# Fitting a helical minibinder to a Fic family protein

How can a small protein cover a greasy surface while also satisfying the charges around it? The target here, a Fic family protein from Eubacteriales, presents helices on which leucine, isoleucine and phenylalanine lie beside arginine, lysine and glutamate. Burying nonpolar groups is favorable, but stripping water from a charge is costly unless a suitable partner takes its place.

Target sequence: MTSEDVHARMTTLLDEYNAADKHDLHGLAKFHADYETIHPFQDGNGRTGRLILFKECLKNDIIPFVVNDSRKAEYYHALNTAQTKQDYSLLERFFR

Starting binder: QPRRRMTRRELREQAIALIDMLERAAAELPFLTDPDEVREYREMLASLEDMAERIMEQMFEALR

The two are predicted to dock like this:
């Protein structure tokens, strides 16, 4: 994916996301999965995307989560399921 | 800048503002091609991420 493609896809994602004033767990999970797909992190760890999700949780009155070592495998499985199958239910479980 | 303990509201506001800045800055990284500019920009992004994580940690401690 070229840098122009990344920027264009990020612009589309943000425009679509910001069209609504408030987001539920599904909307947050989808946004996070799409962000991690489009921005495949030149630093390599997904740190930025998780920080952005933390901020979006705060803005939507949803308790944010952290991905500690004990939950990393579960998190990456949930993220992969969202990205490959558009099934966000596993990722949504982290917002509790 | 502030050295005093921050309220939960102040932490939330600072976290949102800082991470909004980080989000915008990260979106520009793919357009940089000069290796020196990329290195400097990555250092700035890392600094912003460190600051955001410190605020996030403070907020999680306040929730306990």
């Amino acid at each position: 994916m070229t840098s122009e493609d990344v920027h264009a896809r990020m612009t589309t994602l943000l425009d679509e996301y910001n069209a609504a004033d408030k987001h539920d767990l599904h909307g947050l999970a989808k946004f996070h999965a799409d962000y991690e797909t489009i921005h495949p992190f030149q630093d390599g760890n997904g740190r930025t995307g998780r920080l952005i999700l933390f901020k979006e949780c705060l803005k939507n009155d949803i308790i944010p989560f952290v991905v500690n070592d004990s939950r990393k495998a579960e998190y990456y499985h949930a993220l992969n399921t969202a990205q490959t199958k558009q099934d966000y239910s596993l990722l949504e479980r982290f917002f509790r | 800048q502030p050295r005093r303990r921050m309220t939960r509201r102040e932490l939330r506001e600072q976290a949102i503002a800082l991470i909004d800045m980080l989000e915008r800055a990260a979106a520009e990284l793919p357009f940089l091609t000069d290796p020196d500019e990329v290195r400097e920009y990555r250092e700035m992004l890392a600094s912003l991420e460190d600051m955001a994580e410190r605020i996030m940690e403070q907020m999680f401690e306040a929730l306990r």

Nothing here has been assayed: all structures and effects on binding are a model's predictions.

On the binder's first helix, I16 and I19 cover a patch that includes target L51, I52 and L58, while D20 and E23 pair with target K55. On its second helix, E49, D50 and E53 surround target R47, and M56, M59 and F60 rest against target F54.

## Trial 1: E57→H

The E57→H variant's predicted grip on the target is tighter than before. The glutamate, on the second helix, has no steady partner, and histidine only grazes target V66. Elsewhere, binder M56 gains contact with target L51, and binder L63 with target P64, so the benefit may be indirect. H57 is carried forward.

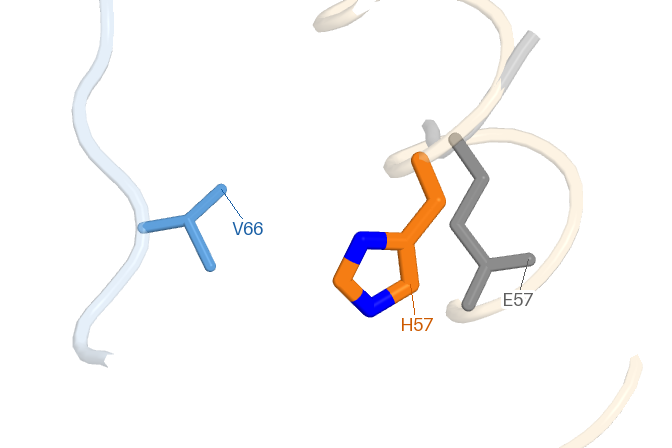
E57→H near target V66, with the old side chain in gray, the new one in orange and target residues in blue. Each close-up shows one of several predicted models, with close polar atoms joined by dashes; the description keeps to bonds found in a majority of the models.

## Trial 2: P30→L

For the binder carrying P30→L, the modelled association is strongly disfavored relative to the best design so far. Proline, on the first helix, touches target S3 and V6 and makes a backbone hydrogen bond to S3. Leucine keeps V6 and reaches target M10 and H39, but gives up S3. Binder L22 and F60 also lose contact with target T48 and F54, respectively, suggesting that in these surroundings leucine shifts the binder's seating. Proline stays.

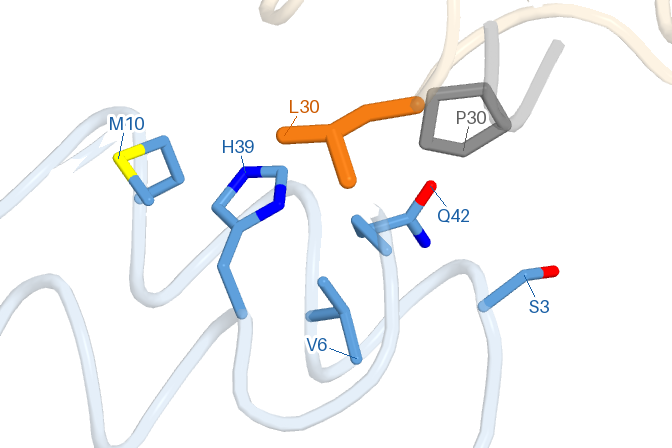
P30→L with target S3, V6, M10 and H39.

## Trial 3: E23→D

Carrying E23→D, the binder forms an interaction predicted to be much weaker than that of the best design so far. Both acids lie against target I52 and form a salt bridge with target K55, so the contacts do not explain the loss. Aspartate is one methylene shorter and may pair with poorer geometry. Glutamate is retained.

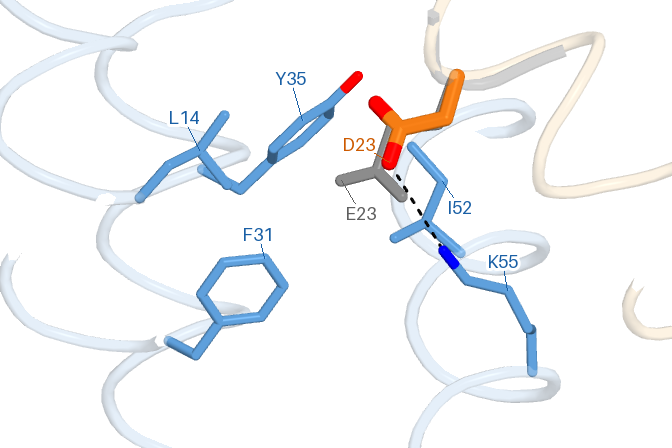
E23→D with target L14, Y35, I52 and K55.

## Trial 4: F31→M/D50→G/E53→Y

Predicted binding with F31→M/D50→G/E53→Y worsens sharply. Beforehand, binder F31 rests on target H7, and D50 and E53 pair with target R47. The variant cannot be placed reliably on the target and is dropped. Lost charge pairing and a helix loosened by glycine are plausible causes, but the substitutions cannot be judged separately.

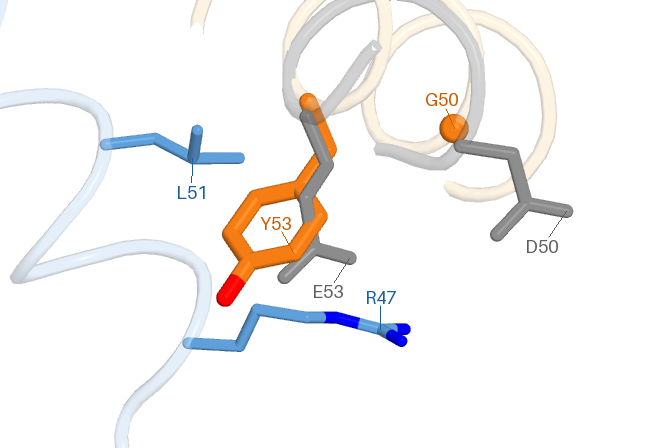
D50→G and E53→Y with target R47 and L51.

## Trial 5: R12→K

In the model, variant R12→K behaves as a severely compromised binder. Arginine, on the first helix, lies against target L58 and hydrogen-bonds to its backbone. Lysine keeps the packing but exchanges that bond for a salt bridge with target D61, while binder L29 picks up target F41. The backbone bond may anchor the helix better than the new ion pair. R12 remains.

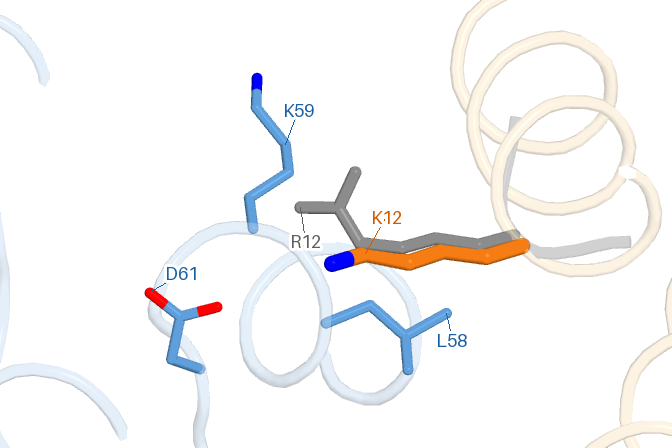
R12→K with target L58, K59 and D61.

## Trial 6: E53→D

The binder receives E53→D, and the predicted outcome for binding is a steep decline. Glutamate forms a salt bridge with target R47, whereas the aspartate variant yields no trustworthy complex. Because the charge is unchanged, side-chain length or aspartate's lower helix propensity probably matters. E53 is kept.

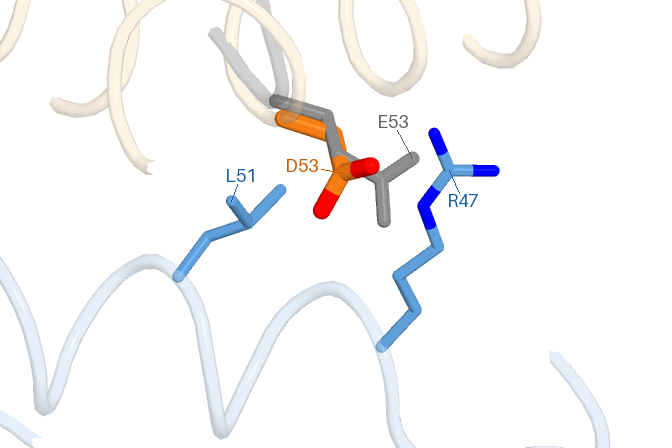
E53→D with target R47 and L51.

## Trial 7: A26→I/F31→Y/E53→A

The A26→I/F31→Y/E53→A variant's computed grip is far looser than before. Binder A26 originally brushes target H39 and T48, F31 meets target H7, and E53 pairs with target R47. The variant's position is too uncertain to assign new contacts. Added bulk on the first helix or the missing acid could be responsible, and the set is discarded.

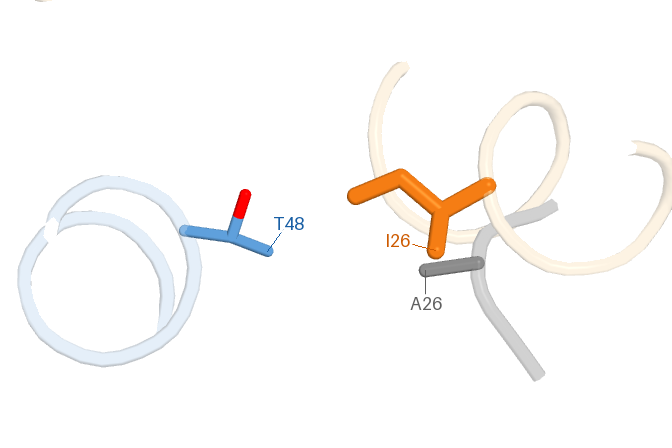
A26→I with target T48.

## Trial 8: E49→M

With E49→M, the predicted association is heavily disfavored relative to the best design so far. Although near the like-charged target D43, binder E49 forms a salt bridge with target R47, hydrogen-bonds to T48 and lies against L51. Methionine could supply similar nonpolar surface but cannot replace the carboxylate, which may be why no dependable binding arrangement emerges. E49 stays.

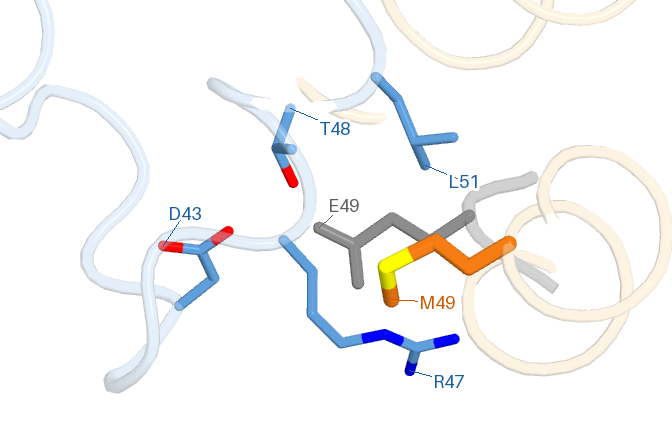
E49→M with target D43, R47, T48 and L51.

## Trial 9: M59→Y

Carrying M59→Y, the binder is expected to interact much more strongly than the best design so far. Both side chains, late in the second helix, contact target F54 and L58. A broad, rigid ring probably covers this nonpolar patch better than flexible methionine. Binder I19 also gains target F54, while binder L63 leaves target P64. Y59 is carried forward with H57.

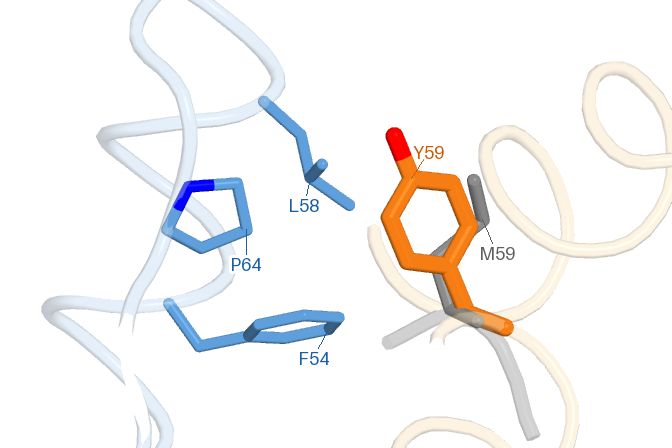
M59→Y with target F54, L58 and P64.

## Trial 10: A27→Y/P30→L/F31→G

Modelled binding with A27→Y/P30→L/F31→G improves. Where alanine only skims target H7, tyrosine lies across target H7, M10, T11 and L14 and hydrogen-bonds to T11. Leucine trades target S3 for M10 and H39, keeping V6 and H7, and glycine surrenders most of phenylalanine's contact with H7. Elsewhere, binder D20 gains a salt bridge with target K59, and binder L22 leaves target T48 and L51.

P30→L alone fares poorly in trial 2, so its effect appears to depend on context. Tyrosine may add enough contact to compensate, or glycine may make room. All three substitutions are adopted together.

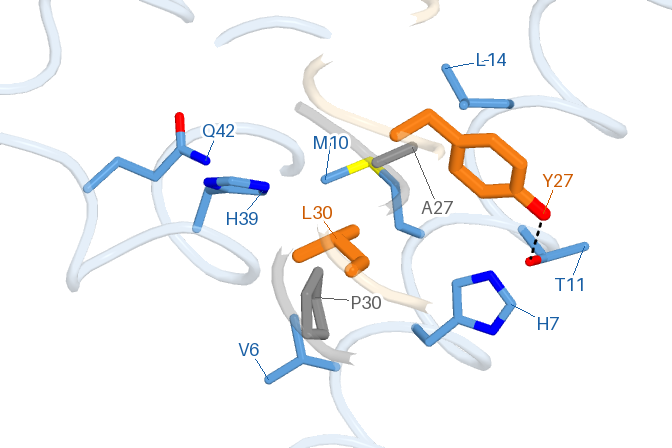
A27→Y and P30→L with target V6, H7, M10, T11, L14 and H39.

## Trial 11: R12→L/Y27→W/L29→N

Variant R12→L/Y27→W/L29→N is predicted to be a much poorer binder, with no convincing placement on the target. Leucine cannot reproduce arginine's hydrogen bond to the backbone of target L58, and tryptophan may fit poorly where tyrosine bonds to target T11. Binder L29 has no persistent contact to lose. The cause remains unresolved, and none is kept.

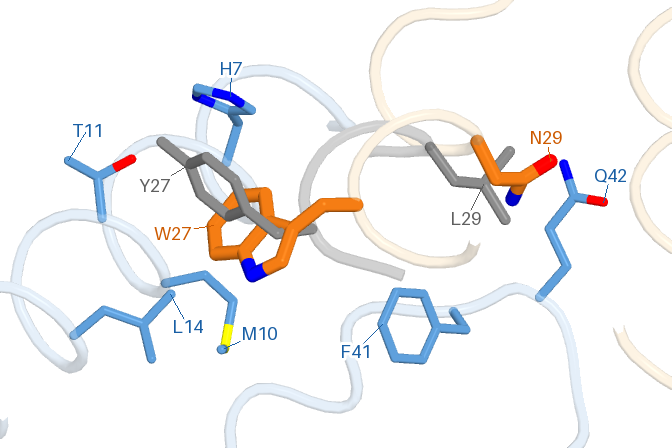
Y27→W and L29→N with target H7, M10, T11, L14, F41 and Q42.

## Trial 12: E23→I

The substitution E23→I is made, and the computed result is a large decline in binding. Isoleucine still touches target I52 and removes a like-charge approach to target E56, but it forfeits the salt bridge with target K55. Binder I19 also loses target I52. Nonpolar contact alone seems insufficient here, and E23 remains.

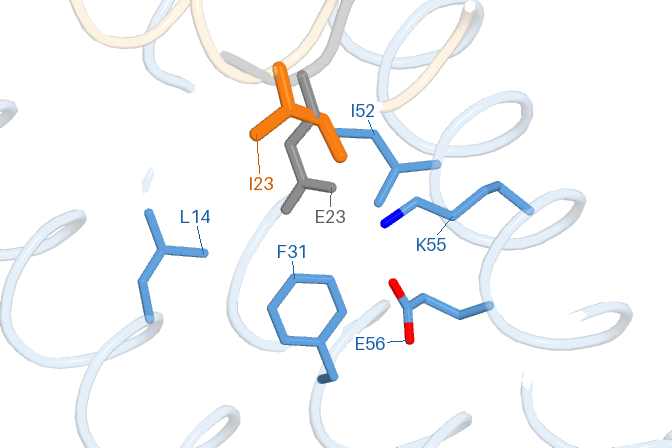
E23→I with target I52, K55 and E56.

## Trial 13: I19→L/E49→Q/A52→E

The I19→L/E49→Q/A52→E variant's predicted grip is much looser than before, and its bound structure is uncertain. The original residues all touch target L51. Leucine reshapes that packing, glutamine removes a charge facing target R47, and glutamate brings a charge to a small nonpolar contact. Any of these could contribute, and the variant is set aside.

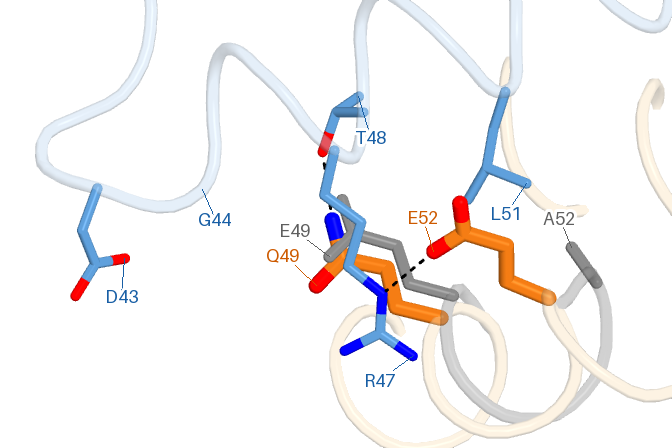
E49→Q and A52→E with target D43, R47, T48 and L51.

## Trial 14: E23→R/E53→D/F60→Y

For the binder carrying E23→R/E53→D/F60→Y, the computed association is greatly disfavored relative to the best design so far. Arginine touches target L14 and I52 but puts positive charge beside target K55. Aspartate keeps the salt bridge with target R47 while losing glutamate's packing against R47 and L51. Tyrosine preserves most of phenylalanine's contacts and hydrogen-bonds to the backbone of target F65. Earlier single substitutions cast suspicion on binder positions 23 and 53, leaving tyrosine's own effect unknown. None is adopted.

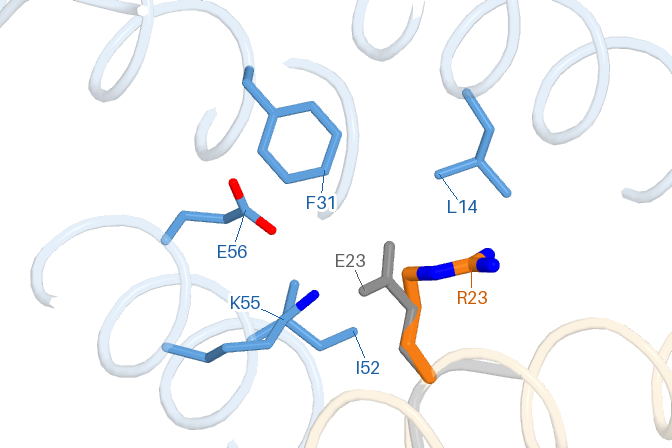
E23→R with target L14, I52, K55 and E56.

## Trial 15: A26→S

Carrying A26→S, the binder forms a modelled interaction that roughly matches that of the best design so far. Alanine lightly touches target Y35 and T48, and serine does likewise while also grazing target H39. The small hydroxyl appears to be tolerated without clear benefit, and alanine stays.

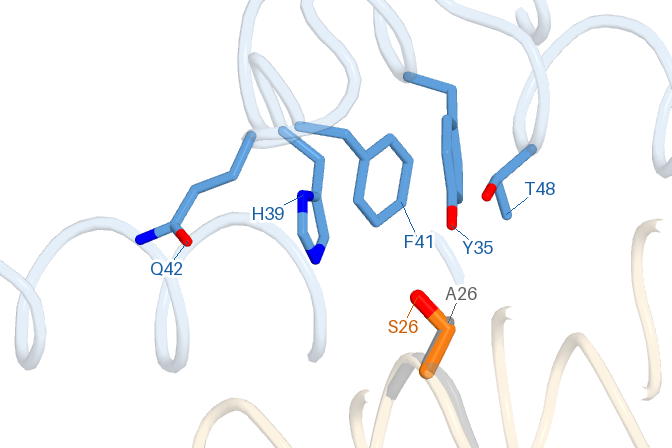
A26→S with target Y35, H39 and T48.

## Trial 16: A26→I

Predicted binding with A26→I worsens greatly. Isoleucine meets target F41 in place of alanine's light contacts with target Y35 and T48. Meanwhile, binder Y27, E49 and E53 lose packing against target M10, T48 and L51, respectively. Since serine is tolerated, the larger, branched side chain probably pushes the binder out of position. A26 is retained.

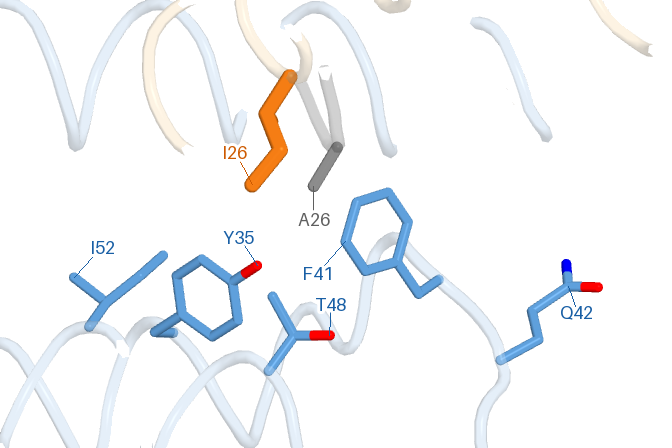
A26→I with target Y35, F41 and T48.

## The resulting design

The best design overall carries A27→Y/P30→L/F31→G/E57→H/M59→Y. Its interface is modelled with confidence, and it is predicted to bind far better than the starting design.

Final binder: QPRRRMTRRELREQAIALIDMLERAAYELLGLTDPDEVREYREMLASLEDMAERIMHQYFEALR

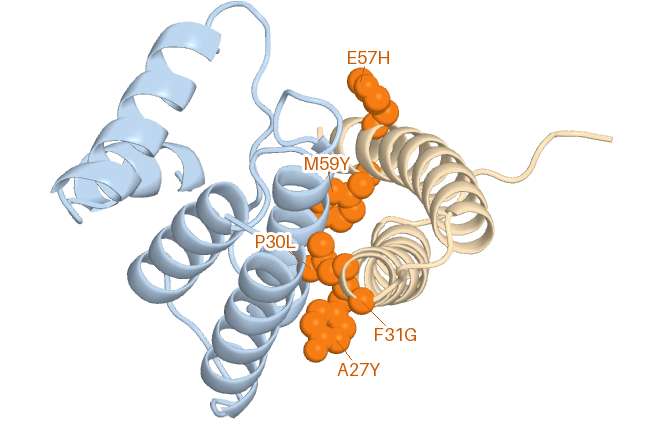
The final complex, with the target in pale blue, the binder in pale orange and side chains that differ from the start as orange spheres.

## What this target wants from a binder

The predictions favor nonpolar coverage of target L51, F54 and L58, supplied by binder I16, I19, A52, M56, F60 and position 59, where tyrosine does much better than methionine. Nearby, histidine is preferred to glutamate at binder position 57. Toward target H7 and M10, binder Y27, L30 and G31 are favored as a set.

Around this core, the preferred polar residues are specific: binder R12 for the backbone of target L58, E23 for target K55, and E49 and E53 for target R47. Binder position 26 is best kept small.

The predictions argue against removing these glutamates, placing isoleucine at position 26, or introducing L30 alone. Even the charge-preserving substitutions R12→K, E23→D and E53→D carry large predicted penalties, which suggests that this site requires the appropriate side-chain length and shape as well as a complementary charge.